Editing a nanobody against a pyrroline-5-carboxylate reductase dimerisation domain-containing protein

Target sequence: MVRVIPNAPSIVGEGYNPVACSGNIMPEAREDLISLLRVLGKCPEVREDTLEAYAMLTGMGPTYLWFQLVEMMRLAETFGLGGDEAAEATYRMVAGAAKTLRESGLLSEDVIDLIPVKPLSDDEETIREIYRSRLSPLYRKLKG

Starting nanobody, numbered sequentially along the chain: EVQLVESGGGLVQAGGSLRLSCVASGIDIGFFMMAWYRQPPGNERDWVATIAFVIPEYADSVKGRFTVSRDNAKNTLYLQMNSLEPEDTATYYCWDAFYGIWGQGTLVTVSS

Predicted complex (target, then binder):
Amino acid sequence: MVRVIPNAPSIVGEGYNPVACSGNIMPEAREDLISLLRVLGKCPEVREDTLEAYAMLTGMGPTYLWFQLVEMMRLAETFGLGGDEAAEATYRMVAGAAKTLRESGLLSEDVIDLIPVKPLSDDEETIREIYRSRLSPLYRKLKG
Amino acid sequence: EVQLVESGGGLVQAGGSLRLSCVASGIDIGFFMMAWYRQPPGNERDWVATIAFVIPEYADSVKGRFTVSRDNAKNTLYLQMNSLEPEDTATYYCWDAFYGIWGQGTLVTVSS
């Protein structure tokens, strides 16, 4: 059996598409599938028992972010940026924010507070609770 | 339980068209990457087409003649087959990447 968690960034060649192979997979069928998947982006081989976690994180994760990013871009336009300027700045801001968590060497909790002015600080716990209350039950349902 | 059911196969003359459907049931996630395969009589199962989100890919033998598409509201994968040739005769199967499951197949016979 071959299972894949594709994600929508594959549309632009930036996919992260975990693949698990188990049981009675024919070698030829596996090679054909893996060759096809490489067009989509990265296809790391992972344990099958982690696929549901990847489904929550990389499979559906873009949908947690896109509506927020679109809103930020719309607001930036009302603040005086052109559409192309807003799209580029948003991309660089998100990529940089993620890279800071991965590469700064700082603890995640320190990165969260790195900038002392946080306009959404009063809303952080509410937003985290939305994630937990929606995603944990769905994960448990997928694990069965 | 997650299941895939193909339909739309049948007998068609060379040059004709058919549209295959694959209805997915019991799916919470996993309709993002699906594919069509076919098994000609007495042969192994061959890849035909894949759709990953909105990105289709095709085997060289069917490019320009077959179109894969998906209706997410109906959990249905389609294969539009045009300019059919006798070599397209096969049992056609759909496959879902997330669950790693196959349908039971639908037979397409193309007569000359």
């Amino acid at each position: 059996m071959v299972r894949v968690i594709p994600n929508a960034p594959s549309i632009v060649g930036e996919g992260y598409n975990p693949v698990a192979c188990s049981g009675n997979i024919m070698p030829e069928a596996r090679e054909d599938l893996i060759s096809l998947l490489r067009v989509l982006g990265k296809c790391p081989e992972v344990r099958e028992d982690t696929l549901e976690a990847y489904a929550m994180l990389t499979g559906m994760g873009p949908t947690y972010l896109w509506f927020q990013l679109v809103e930020m871009m719309r607001l930036a336009e009302t603040f005086g940026l052109g559409g192309d300027e807003a799209a580029e700045a948003t991309y660089r801001m998100v990529a940089g924010a993620a890279k800071t968590l991965r590469e700064s060497g700082l603890l995640s909790e320190d990165v969260i507070d790195l900038i002392p002015v946080k306009p959404l600080s009063d809303d952080e716990e509410t937003i985290r609770e939305i994630y937990r209350s929606r995603l944990s039950p769905l994960y448990r349902k997928l694990k069965g | 339980e997650v299941q895939l059911v193909e339909s739309g196969g049948g007998l068609v003359q060379a040059g004709g068209s058919l549209r295959l459907s694959c209805v997915a049931s019991g799916i919470d996630i996993g309709f993002f990457m699906m594919a069509w395969y076919r098994q000609p009589p007495g042969n192994e199962r061959d890849w035909v087409a894949t759709i990953a989100f909105v990105i289709p890919e095709y085997a060289d033998s069917v490019k320009g003649r077959f179109t894969v598409s998906r209706d997410n509201a109906k959990n249905t994968l389609y294969l539009q087959m045009n300019s059919l040739e006798p070599e397209d005769t096969a049992t056609y199967y759909c496959w879902d990447a997330f669950y790693g499951i196959w349908g039971q197949g639908t037979l397409v016979t193309v007569s000359s």

Every structure and effect described here was computed, not measured.

Round 1 changed V to I at position 54 in CDR2 and A to S at position 97 in CDR3, and was predicted to improve binding. I54 lay against target I11, as valine had. S97 kept the backbone-to-backbone hydrogen bond with target strand residue V4 and added a bond from its hydroxyl to that backbone, plausibly securing the pairing. Binder F98 also reached target L142. Both edits were carried forward.

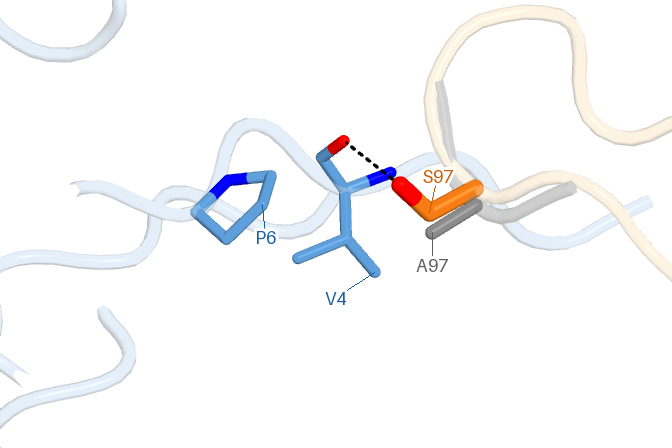
A97S beside target V4 and P6, with the old side chain gray, the new one orange and target residues blue. Dashes in these pictures mark polar contacts in a single prediction; the text follows the consensus of the predictions, so the two can differ.

Round 2 combined I to V at position 54 with F to Y at position 98 in CDR3, and left predicted binding about unchanged. V54 still met target I11. Y98 kept the hydrogen bond to target R3 and the contact with I5, but lost A55 and L142, apparently at little net cost. Neither edit was kept.

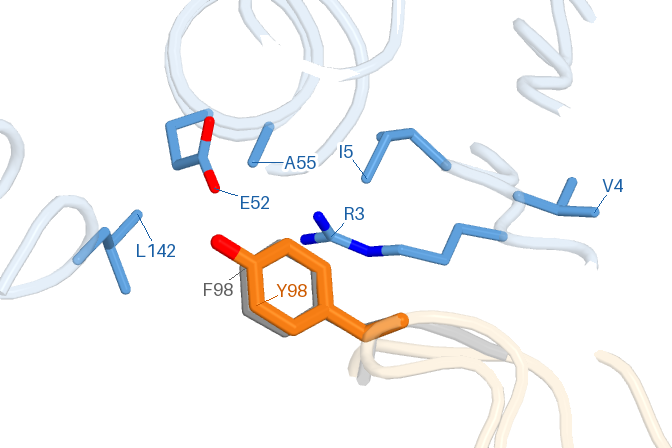
F98Y with target R3, I5, A55 and L142.

In round 3, S to T at position 97 and F to W at position 98 were computed to be strongly unfavorable. The model could not place this variant reliably, so contacts offer no explanation. Two larger side chains may have crowded the pairing with the target strand.

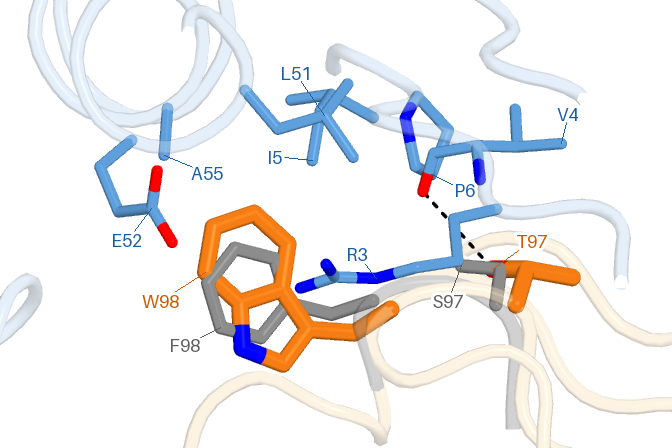
S97T and F98W near target R3, V4, I5 and A55.

Round 4 made I to L at position 29 in CDR1 and F to L at position 98, with binding predicted to be impaired. I29 had rested on target M60 and L142, whereas L29 found no lasting partner. L98 held the backbone bond to target R3 but lost I5, A55 and L142. Being hydrophobic was seemingly not enough without a matching shape.

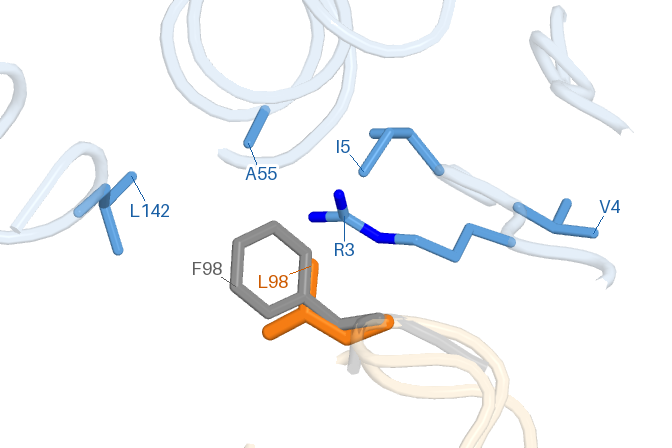
F98L with target R3, I5, A55 and L142.

Round 5 paired F to V at position 53 in CDR2 with F to M at position 98, and was computed to be unfavorable. The F53 ring had spanned target P6, N7, A8 and I11, but the shorter valine reached only N7 and A8. M98 traded target L142 for E52. New contacts from binder F32 to target I5 and A55 apparently did not make up for the two missing rings.

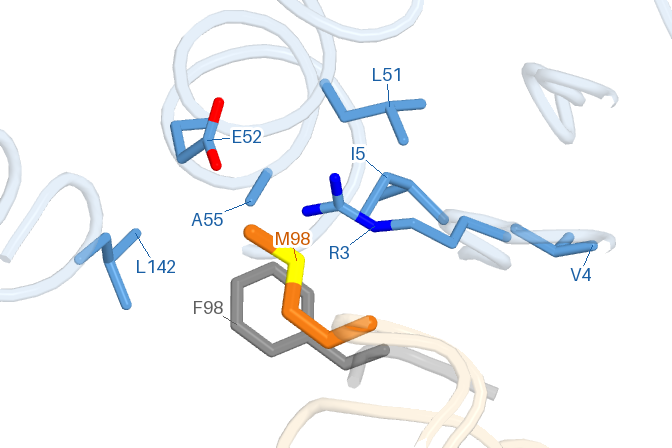
F98M with target I5, E52, A55 and L142.

For round 6, the edits were F to G at position 31 in CDR1 and A to M at position 52 in CDR2, and the predicted effect was improved binding. Position 31 had no stable contact in either form. A52 had only grazed target L40, while the long, flexible methionine reached P6, S10, N17, L37 and L40. Filling this largely hydrophobic space is the likelier cause, though the edits were not tested apart. Binder F98 lost target L142. This became the best design so far.

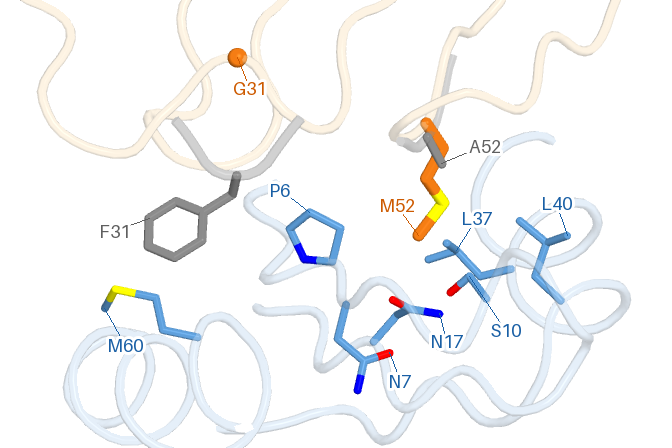
A52M and F31G with target P6, S10, N17, L37 and L40.

Round 7 changed F to W at position 53 and I to M at position 54, and was predicted to impair binding severely. W53, though larger, lost target P6, and M54 only brushed I11. The target's loop and adjoining helix may fit the original shapes more closely.

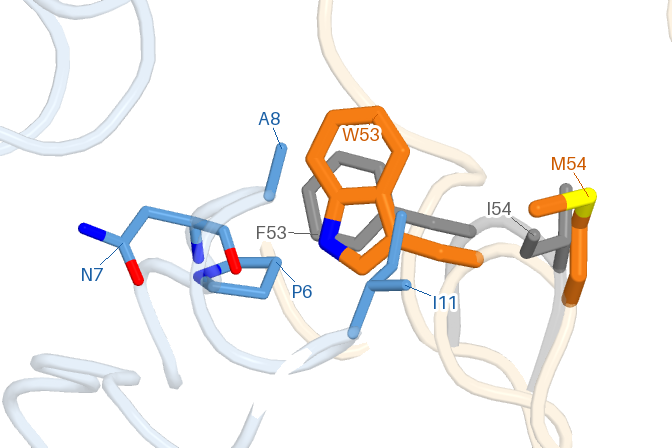
F53W and I54M with target P6, N7, A8 and I11.

Round 8 brought S to T at position 97 and F to Q at position 98, a pair computed to be highly unfavorable. T97 lost both hydrogen bonds to target V4, perhaps because its extra methyl disturbed the close approach of the backbones. Q98 retained target R3 and I5, but put a polar amide beside the latter's hydrocarbon side chain. Binder T50 also lost target L36.

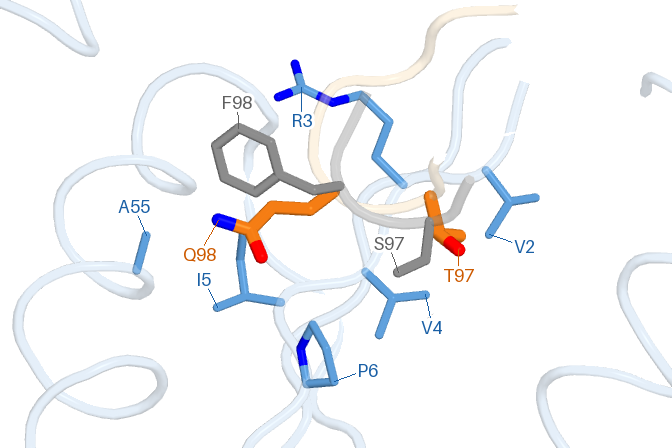
S97T and F98Q with target V2, R3, V4 and I5.

With M to R at position 52 and I to V at position 54, round 9 was predicted to impair binding greatly. No trustworthy binding arrangement emerged. Since V54 had been tolerated earlier, suspicion falls on arginine, which would bring a charge to the space beside target L37 and L40.

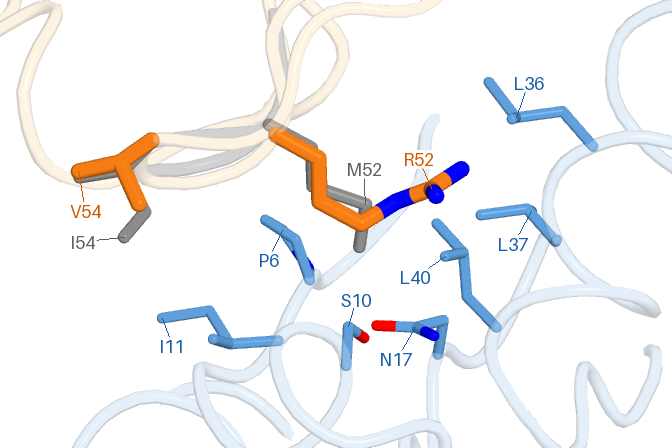
M52R and I54V laid onto the earlier design's pose, with target P6, I11, L37 and L40.

Round 10 edited CDR1, with D to F at position 28 and I to R at position 29, and the computed effect was unfavorable. The salt bridge from D28 to target K141 disappeared. F28 took over target M60 and L142, while R29 held no consistent contact. The loop may have shifted at a cost to its neighbors, since binder M33 lost target P6 and binder M52 lost S10 and N17.

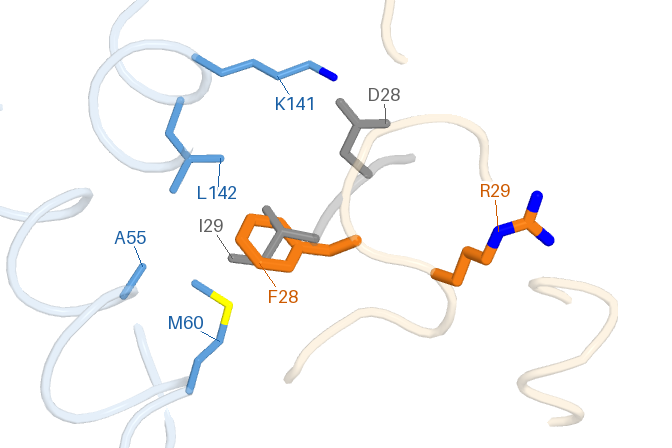
D28F and I29R with target M60, K141 and L142.

In round 11, S to A at position 97 and Y to M at position 99 in CDR3 were predicted to impair binding. A97 preserved the backbone pairing with target V4 but lacked the hydroxyl for the additional bond. Position 99 stayed marginal, skimming target R3. The result fits a useful role for serine without isolating it.

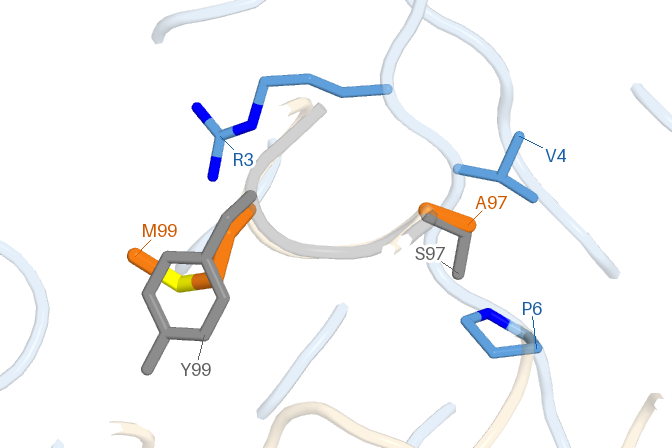
S97A and Y99M with target R3, V4 and P6.

Round 12 joined E to M at position 57 in CDR2 to W to I at position 95 in CDR3, and was computed to be very unfavorable. M57 added target L40 to the existing L36 contact, but I95 met M1 instead of L33. Binder M33 and T50 lost target L37 and L36, respectively, and S97 lost its side-chain hydrogen bond. The broad tryptophan may help seat the nanobody against this helix.

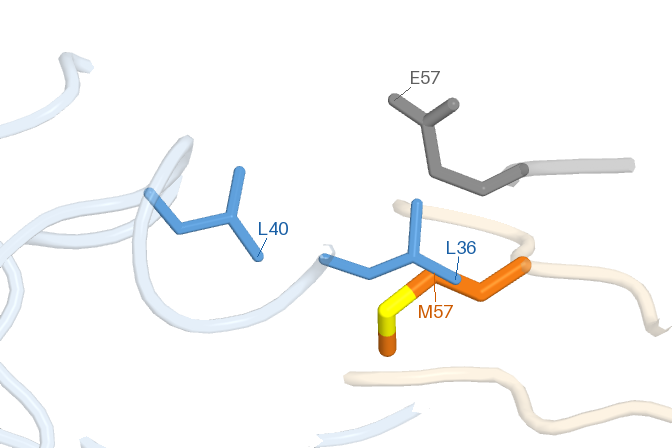
E57M with target L36 and L40.

Round 13 changed F to W at position 98 and G to R at position 100 in CDR3, for a large predicted impairment of binding. The complex could not be modelled with confidence, as with the earlier W98 variant. Tryptophan may be too bulky here, and arginine would add positive charge where glycine had lain near target R3.

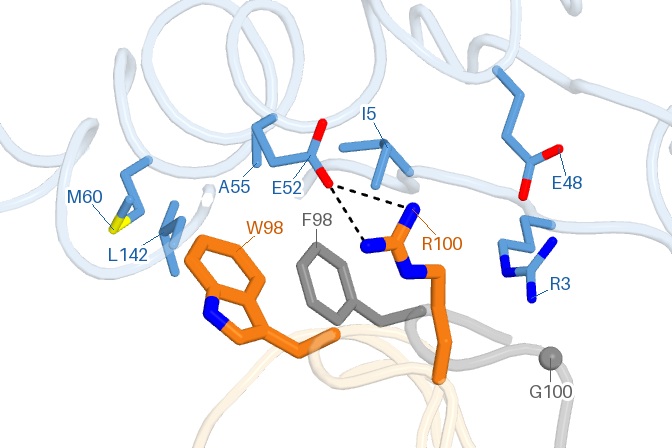
F98W and G100R with target R3, I5, A55 and L142.

Round 14 made two CDR2 edits, I to L at position 55 and E to S at position 57, and was computed to be favorable. Residue 55 moved from target I11 to L40, and S57 only skirted L36, which glutamate had pressed against. Withdrawing a charge from this leucine-rich helix may have helped, as may the new leucine contact. The gain came despite losing the salt bridge between binder D28 and target K141. Both edits entered the best design so far.

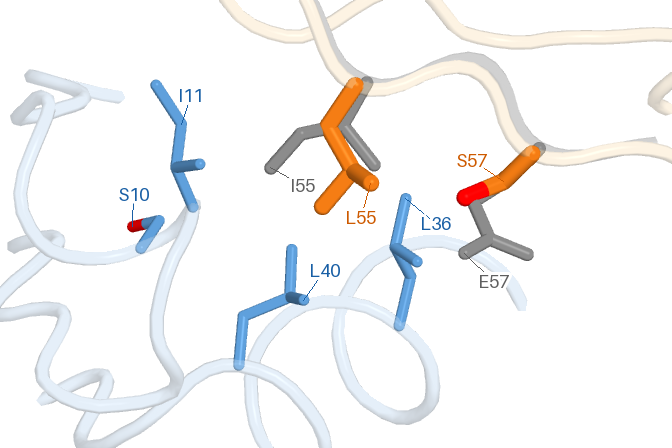
I55L and E57S with target I11, L36 and L40.

In round 15, I to R at position 54 with Y to N at position 99 was predicted to impair binding sharply. R54 gave up target I11, binder F53 lost it too, and binder M52 lost target L37. N99 remained as peripheral as tyrosine, so the contacts point more toward the loss of hydrophobic cover on I11.

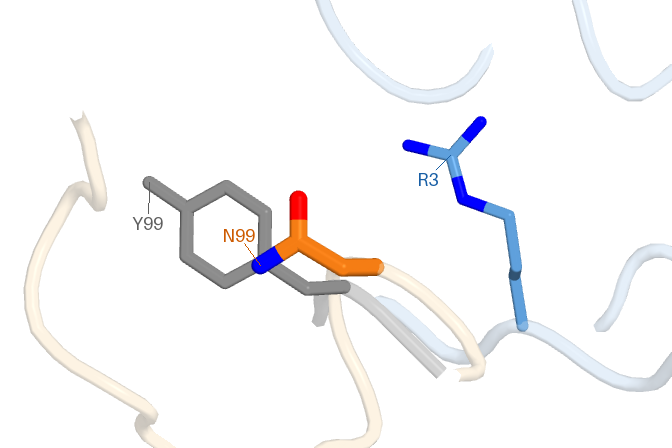
Y99N beside target R3.

Round 16 introduced F to W at position 32 in CDR1 and S to Q at position 97, which were computed to be strongly unfavorable. F32 had scarcely met target P6, whereas W32 lay against P6, G59 and M60. Q97 kept the backbone pairing with target V4 but not the side-chain bond, and binder T50 lost target L36. These changes do not clearly explain so large a drop, though added bulk may have strained the fit.

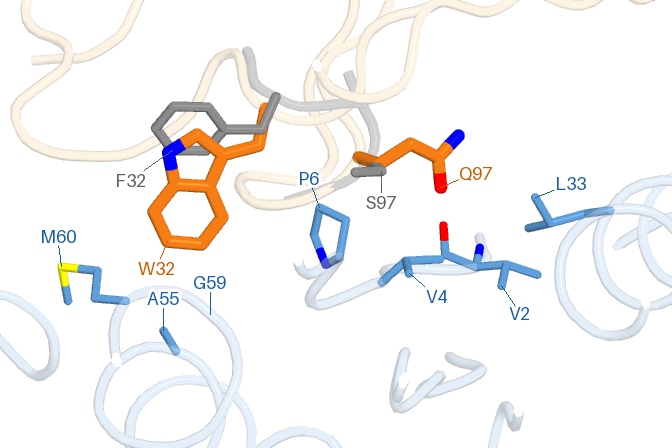
F32W and S97Q with target V4, P6, G59 and M60.

Round 17 changed M to L at position 33 in CDR1 and Y to K at position 99, and the prediction was impaired binding. L33 kept target P6 but exchanged L37 for V4, while binder L55 moved from target L40 back to I11. K99 placed a positive charge near target R3, where repulsion probably added to the loss.

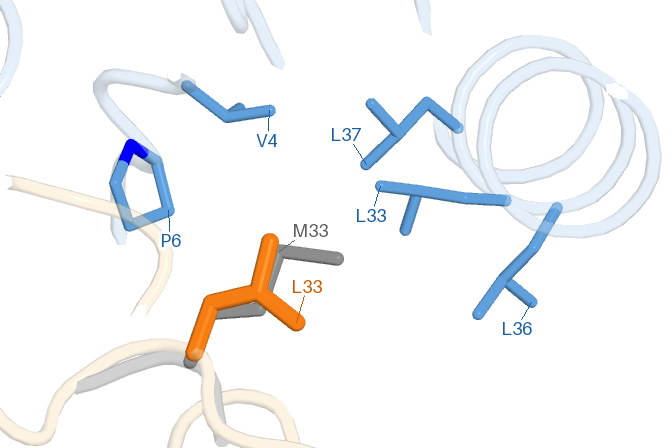
M33L with target V4, P6 and L37.

The best design overall came from round 14. It carried F to G at position 31, A to M at 52, V to I at 54, I to L at 55, E to S at 57 and A to S at 97. It was predicted to bind far better than the starting nanobody, with moderate confidence in the modelled interface.

Final sequence: EVQLVESGGGLVQAGGSLRLSCVASGIDIGGFMMAWYRQPPGNERDWVATIMFILPSYADSVKGRFTVSRDNAKNTLYLQMNSLEPEDTATYYCWDSFYGIWGQGTLVTVSS

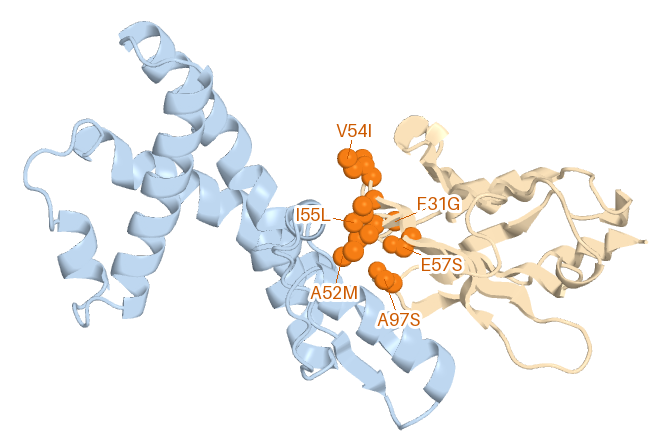
The final complex, with the target pale blue, the binder pale orange and side chains that differ from the start as orange spheres.

For this target, the predictions favor hydrophobic side chains of matching shape alongside a backbone pairing with its first strand. In CDR3, that means a small residue at 97, preferably serine, bonded to target V4, a phenylalanine-sized ring at 98 over I5, and W95 on L33. In CDR2, they favor methionine at 52 between target P6, S10 and L37, phenylalanine at 53 across P6 to I11, and isoleucine or valine at 54 on I11. Binder T50 and L55 cover target L36 and L40, with a small, neutral serine at 57. In CDR1, I29 covers target M60 and L142, and M33 bridges P6 and L37, while the salt bridge to K141 appears dispensable.

The predictions argue against larger residues at binder position 97, tryptophan at 53 or 98, arginine at the hydrophobic positions 29, 52 and 54, and positive charge near target R3. Because edits came in pairs, each single-position preference remains an inference.